# Substitutions in a minibinder against 4-hydroxybenzoyl-CoA thioesterase

On 4-hydroxybenzoyl-CoA thioesterase from Actinomycetes, two loops present a patch of glycine, alanine, valine and proline, bordered by arginines and an aspartate. A 65-residue minibinder covers this surface with its second and third helices. All structures here are computed, and each substitution's effect is inferred from the predicted interface rather than measured.

Target sequence: MNGLRPVVRRVEHVDTDAAGVVHFSRYASLMETAILENLESLGQGVTALADDGLDLAVAETHLKYHLPARFPDEVSITVRVDRVGGASCRLHSQIHRTADGETALLASGDLVLCVVDRARGTVAPLPAPLRQTLRDRLTRATA

Starting binder: SEELRRAKRALREAIRTFREGIRTGSPELLEKAKEQAMELPKRIDDEEVVEPATEIWEEVNRLAQ

Folding the sequences together gives this model.
């Protein structure tokens, strides 16, 4: 399995609404955090792109909500690479609540990322190092 | 495949435009080559097309510095 590393976070009180439940937009934020932390640790994240005048952008987000999260739930955000194209990639992320040997799926999502040339504001090809790094971690759909 | 054959033809056109832009010193032809090259990674994943297209894109950008 060549997936990316899970990221662990605690739900904070500021993340919750008046009913004490995590606002739905926080799930997307957690998924993005997990993606960015993994890319950064592989040397192919926002910092490396910025050195080349490039920005990482999320082109599409598709989320499914399964169960609510509450302060102070501990969550694990997993990320896998589902597809790598020449100018974009698709990642899948899942957020699980973990407690004493139990896990529950809270949210799942697909995120499409692309790279933008900062000076021109236009889509750029995925740089070869980033493209290869993602391909090396591509999730295989074999049984 | 049909898609790959069309993409390889488009790549040859981008290379031709790029070479003409270099030979004549034409910023307009270099920008056209960059545009032609950028369309390929958006629609094809094959490295025989993506890598040369990416190289044209990068080279035109480097020349514009």
């Amino acid at each position: 399995m060549n997936g990316l590393r899970p990221v662990v976070r605690r739900v904070e009180h500021v993340d919750t609404d008046a009913a004490g439940v995590v606002h739905f937009s926080r799930y997307a934020s957690l998924m993005e955090t997990a993606i960015l932390e993994n890319l950064e640790s592989l040397g192919q994240g926002v910092t490396a792109l910025a050195d080349d005048g490039l920005d990482l952008a999320v082109a599409e987000t598709h989320l499914k909500y399964h169960l609510p999260a509450r302060f102070p739930d501990e969550v694990s955000i997993t990320v896998r690479v589902d597809r790598v194209g020449g100018a974009s990639c698709r990642l899948h992320s899942q957020i699980h609540r973990t407690a004493d040997g139990e896990t529950a799926l809270l949210a799942s999502g697909d995120l499409v990322l692309c790279v933008v040339d900062r000076a021109r504001g236009t889509v750029a090809p995925l740089p070869a190092p980033l493209r290869q790094t993602l391909r090396d971690r591509l999730t295989r759909a074999t049984a | 495949s049909e898609e790959l054959r069309r993409a390889k033809r488009a790549l040859r056109e981008a290379i031709r435009t790029f070479r003409e832009g270099i030979r004549t010193g034409s910023p307009e032809l270099l920008e056209k080559a960059k545009e032609q090259a950028m369309e390929l990674p958006k629609r094809i994943d094959d490295e025989e097309v993506v890598e040369p297209a990416t190289e044209i894109w990068e080279e035109v950008n480097r020349l514009a510095q």

Binder M38, T54 and W57 gather around target P125, while binder P41 forms backbone hydrogen bonds with target G86 and A87. Each design is compared with the reference, the best sequence so far, which is initially the starting binder.

## Design 1: V50D

Binder V50, on helix 3, rests against target G86 and R131 and is replaced by aspartate. The predicted effect is negative, and the binder cannot be placed reliably. Despite the nearby arginine, a carboxylate probably loses too much hydration against the glycine loop.

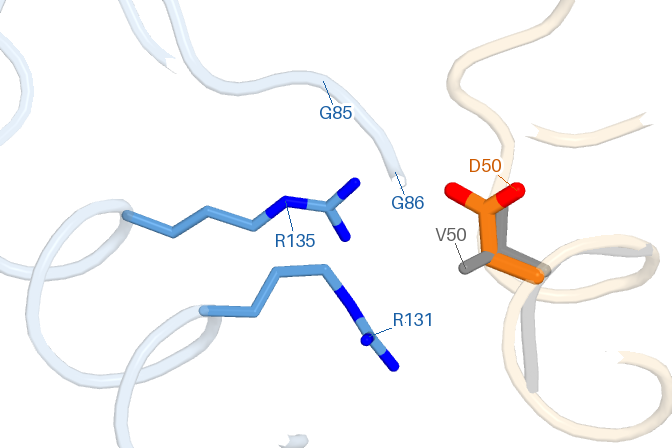
V50D overlaid on the reference pose near target G86 and R131, with the old side chain gray, the new one orange and target residues blue. The close-ups each come from a single predicted structure, whose polar contacts are dashed; some don't hold up in repeat predictions, and the text doesn't count them.

## Design 2: D45M, T54Q and W57Y

Binder loop residue D45, linked to target R135 by a backbone hydrogen bond, becomes methionine. On helix 3, T54 (against target P125) becomes glutamine, and W57 (against target D117, A124 and P125) becomes tyrosine. This design underperforms in silico and has no dependable binding geometry. With three contacting residues changed together, none can be singled out.

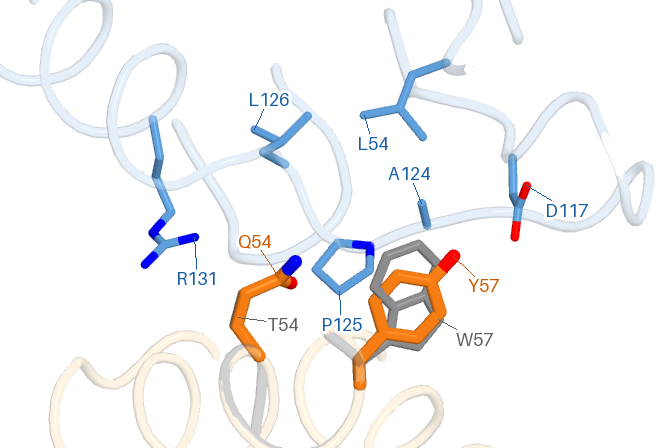
W57Y and T54Q superimposed on the reference pose beside target D117, A124 and P125.

## Design 3: M38V and V50D

Binder M38 reaches from helix 2 across target V123, A124 and P125. It becomes valine, while V50D again alters the contact with target G86 and R131. Predicted binding is reduced, and the binder's position is uncertain. Valine may be too short to span the loop, but V50D is already unfavorable alone.

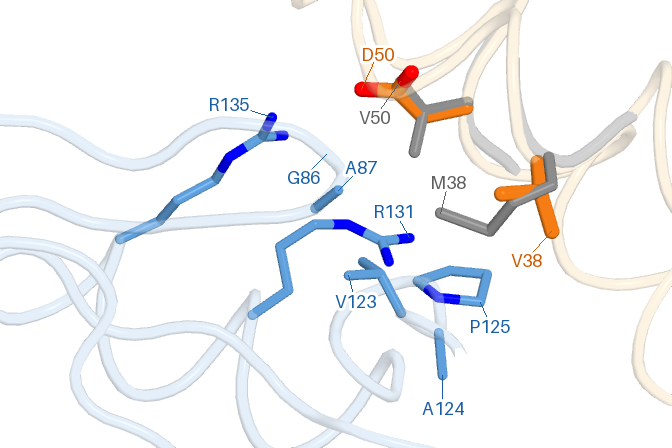
M38V and V50D overlaid on the reference pose, with target G86, V123, P125 and R131.

## Design 4: V50K and T54W

On helix 3, lysine replaces the valine touching target G86 and R131, and tryptophan replaces the threonine touching target P125. The result is expected to be a weaker binder, and no convincing complex emerges. Repulsion from target R131 or crowding at P125 could be responsible.

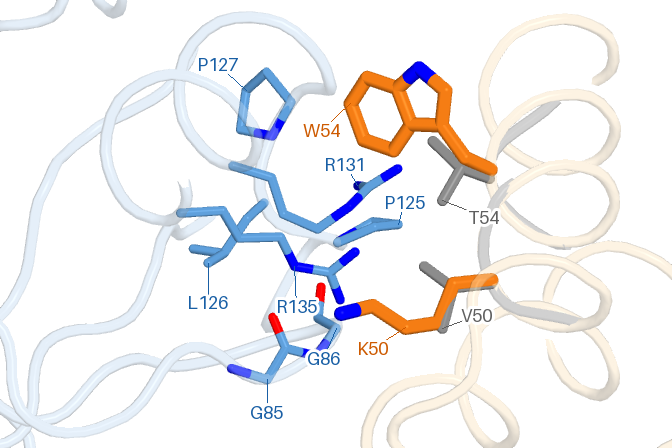
T54W and V50K laid over the reference pose near target G86, P125 and R131.

## Design 5: N61H

Binder N61, late in helix 3, only grazes target D117 and R120. With histidine in its place, predicted binding is greatly improved. H61 hydrogen-bonds to the backbone of target D52, which suggests that the ring's reach secures this end of the helix to another part of the target. This design becomes the reference.

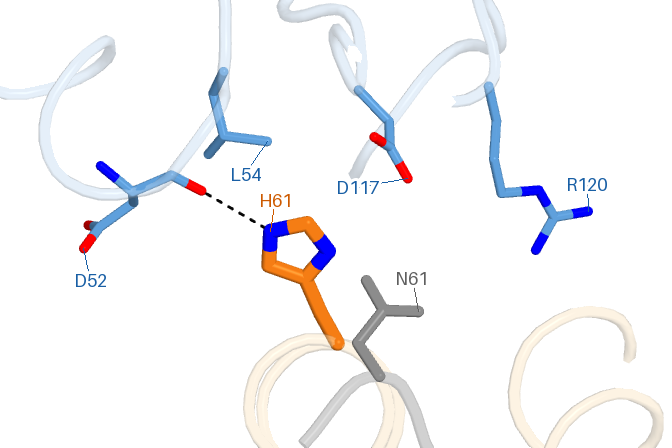
N61H among target D52, L54, D117 and R120.

## Design 6: W57Y

Binder W57, lying against target D117, A124 and P125, now changes to tyrosine on its own. The design underperforms the reference in silico. Y57 hydrogen-bonds to target D117 and still covers A124 and P125, but binder P41 loses its packing against target A87. Here the new bond may not repay the loss of tryptophan's broader ring.

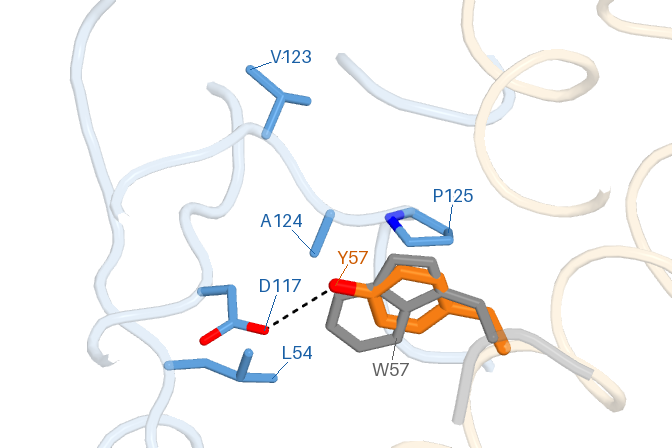
W57Y beside target D117, A124 and P125.

## Design 7: E47T

Early in helix 3, binder E47 forms a salt bridge with target R131 and leans on R135. Substituting threonine has a negative predicted effect. T47 hardly reaches either arginine, so the likely cost is the missing charge pair.

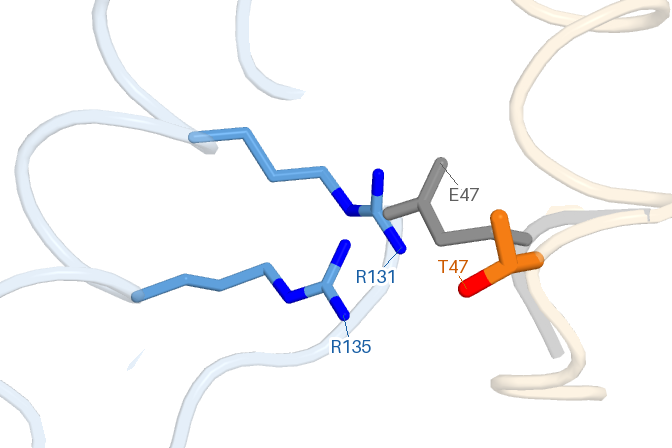
E47T with target R131 and R135.

## Design 8: E35K, K42T and I44R

These substitutions affect binder E35 and K42 on helix 2 and I44 in the following loop. E35 has no persistent target contact, K42 brushes target A87, and I44 brushes target G86. Predicted binding is sharply reduced, with no reliable placement of the binder. Those faint contacts do not explain the loss, though added positive charge may suit this arginine-bordered site poorly.

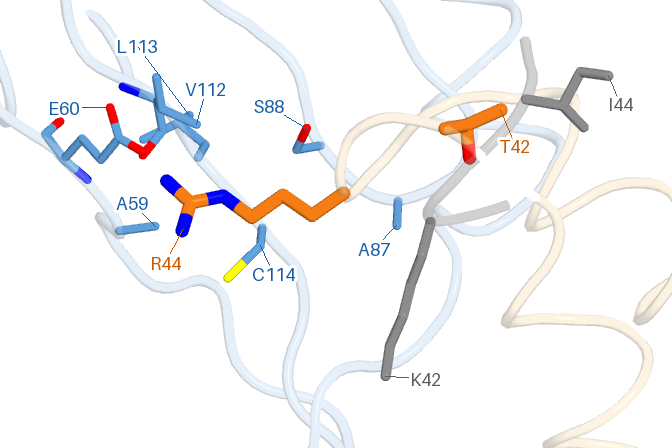
I44R and K42T superimposed on the reference pose, with target residues including A87, S88 and C114.

## Design 9: K34R and K42L

Two helix 2 lysines change. Binder K34, which pairs with target D117 close to the like-charged R120, becomes arginine, and binder K42, at the fringe of target A87, becomes leucine. The pair outperforms the reference in silico and is carried forward.

R34 keeps the salt bridge and now lies against target R120, as flat guanidinium groups can despite their shared charge. L42 only skims target A87 and V123, while binder H61 gains contact with target L54. The extra packing may help, but this comparison cannot divide the credit between the substitutions.

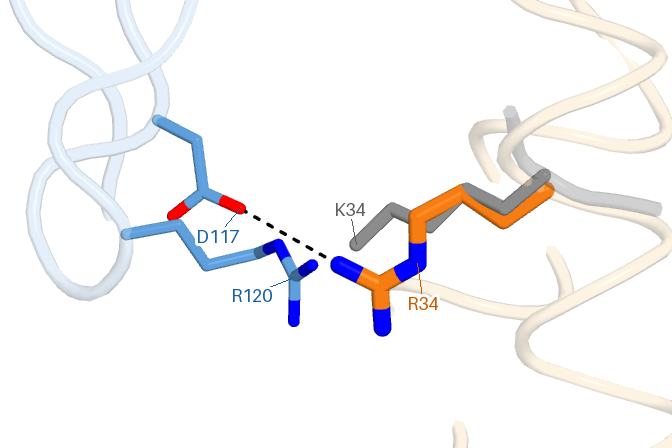
K34R next to target D117 and R120.

## Design 10: E58V

Binder E58, on helix 3, makes glancing contact with target P127 and A128. Changing it to valine reduces predicted binding. V58 finds no lasting partner on the target, perhaps because it is too short, and its branched shape is also less suited to a helix.

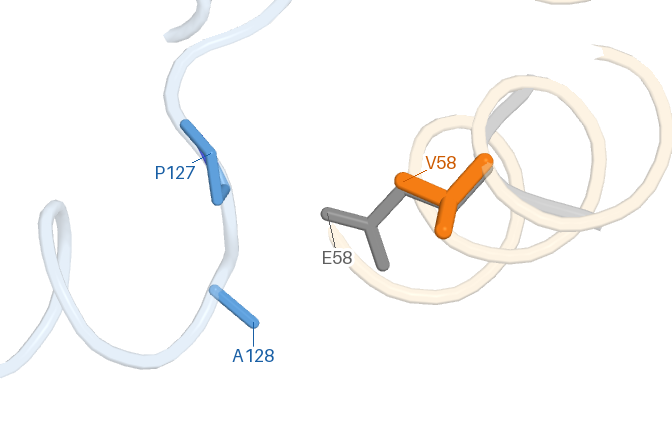
E58V with target P127 and A128.

## Design 11: V50E

Glutamate replaces binder V50 at its contact with target G86 and R131. The predicted effect is strongly negative, and the complex has no trustworthy arrangement. Every design with a charge here, whether aspartate, lysine or glutamate, has lost ground, suggesting a need for compact nonpolar packing.

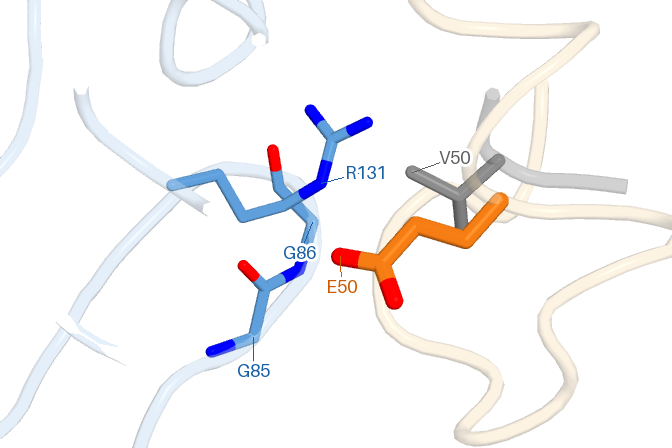
V50E overlaid on the reference pose near target G85, G86 and R131.

## Design 12: E58Y

Binder E58, still only skirting target P127 and A128, becomes tyrosine. This design is expected to be a stronger binder and takes over as the reference.

Y58 settles against target L54, P125 and P127 and hydrogen-bonds to the P125 backbone, although binder W57 and H61 give up their contacts with target L54. Aromatic rings pack well against proline, and tyrosine probably supplies the reach and polar tip that valine lacks.

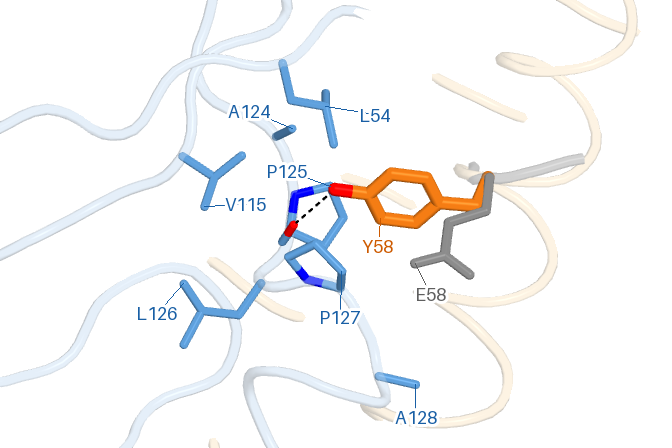
E58Y among target L54, P125 and P127.

## Design 13: R34K

Binder R34, paired with target D117 and resting on R120, returns to lysine. Predicted binding is essentially unchanged, and the reference keeps R34. Lysine retains the salt bridge without the packing against R120, so that packing seems dispensable. This hints that K42L mattered in design 9, although the surrounding sequence has since changed.

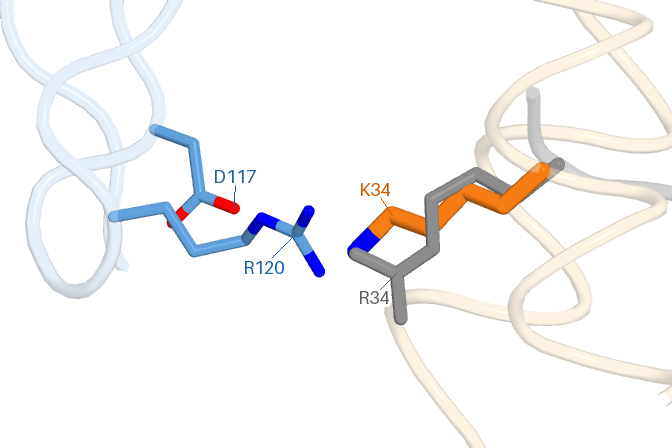
R34K beside target D117 and R120.

## Design 14: R19E

Binder R19, on helix 1, has no regular contact with the target, and glutamate reverses its charge. The predicted effect is about neutral, so R19 stays. E19 does not engage the target either, and is probably too remote for its charge to matter.

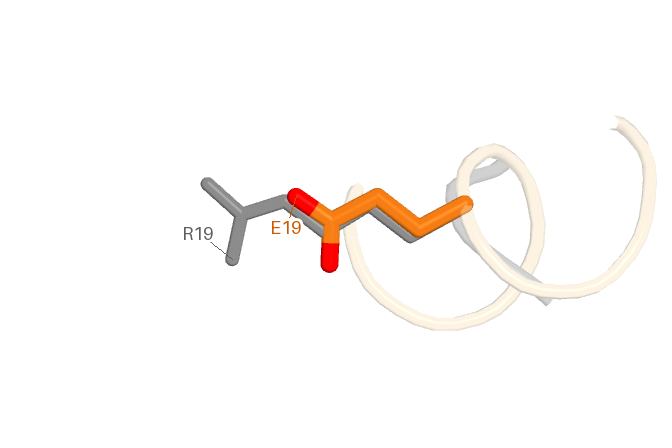
R19E, with no target residue near enough to draw.

## Design 15: W57Y, Y58E and H61N

On helix 3, tyrosine replaces W57 over target D117, A124 and P125. Binder Y58, against target L54, P125 and P127, reverts to glutamate, and binder H61, bonded to target D52, reverts to asparagine. The design underperforms by a wide margin in silico.

Y57 and N61 both hydrogen-bond to target D117, but E58 makes only marginal contact, and binder positions 61 and 65 both lose their bonds to the target D52 backbone. Undoing two earlier gains probably accounts for much of the drop.

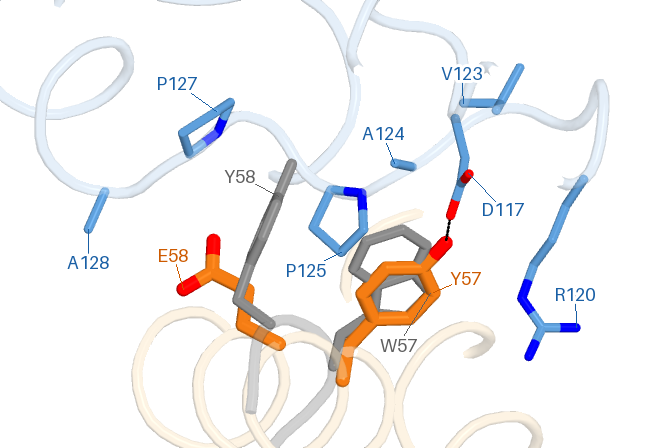
W57Y and Y58E with target D117, A124, P125 and P127.

## Design 16: I44Y, E47D and W57Y

Binder loop residue I44, now without a consistent target contact, becomes tyrosine. Binder E47, paired with target R131, shortens to aspartate, and binder W57, over target D117, A124 and P125, becomes tyrosine. Predicted binding is improved, and all three substitutions are kept.

D47 forms salt bridges with both target R131 and R135, while Y44 just grazes target G86. Binder Y57 and H61 hydrogen-bond to target D117, which loses its salt bridge to binder R34. Since W57Y alone is unfavorable in design 6, the gain may come from its companions or from its changed surroundings.

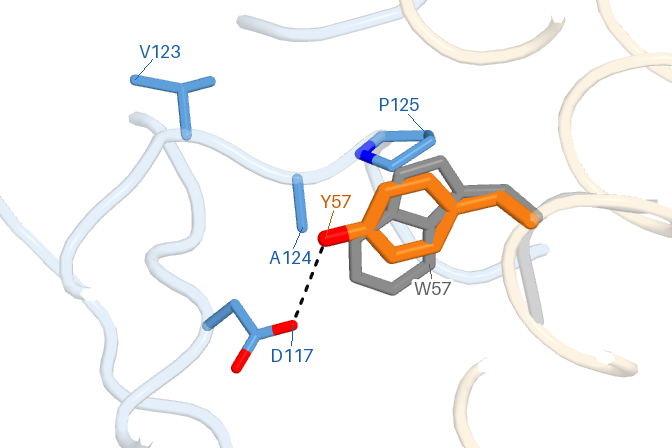
W57Y near target D117, V123, A124 and P125.

## The resulting binder

Design 16 is the best overall and is expected to be a much stronger binder than the starting sequence. It carries K34R, K42L, I44Y, E47D, W57Y, E58Y and N61H.

Final binder: SEELRRAKRALREAIRTFREGIRTGSPELLEKAREQAMELPLRYDDDEVVEPATEIYYEVHRLAQ

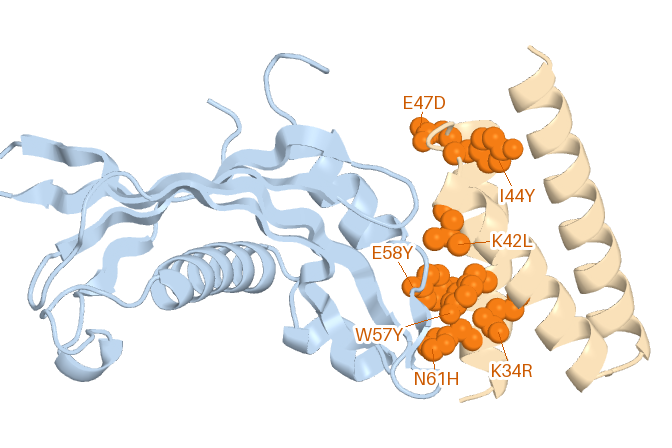
The final complex, with the target pale blue, the binder pale orange and side chains that differ from the start as orange spheres.

## What this target wants from a binder

The predictions favor close packing around target P125, supplied by binder M38, P41, T54 and aromatic rings at 57 and 58. The clearest individual gains come from tyrosine at 58 and histidine at 61, which turn glancing contacts into hydrogen bonds with the target backbone. They also favor a small nonpolar residue such as valine at binder position 50 and an acidic residue at 47, facing target R131 and R135. Lysine and arginine serve about equally at binder position 34, while tyrosine at 57 is favored only in the design that also has Y44 and D47.

The predictions argue against a charge at binder position 50, threonine at 47 and valine at 58. More tentatively, they discourage adding positive charge along helix 2 and the loop that follows it.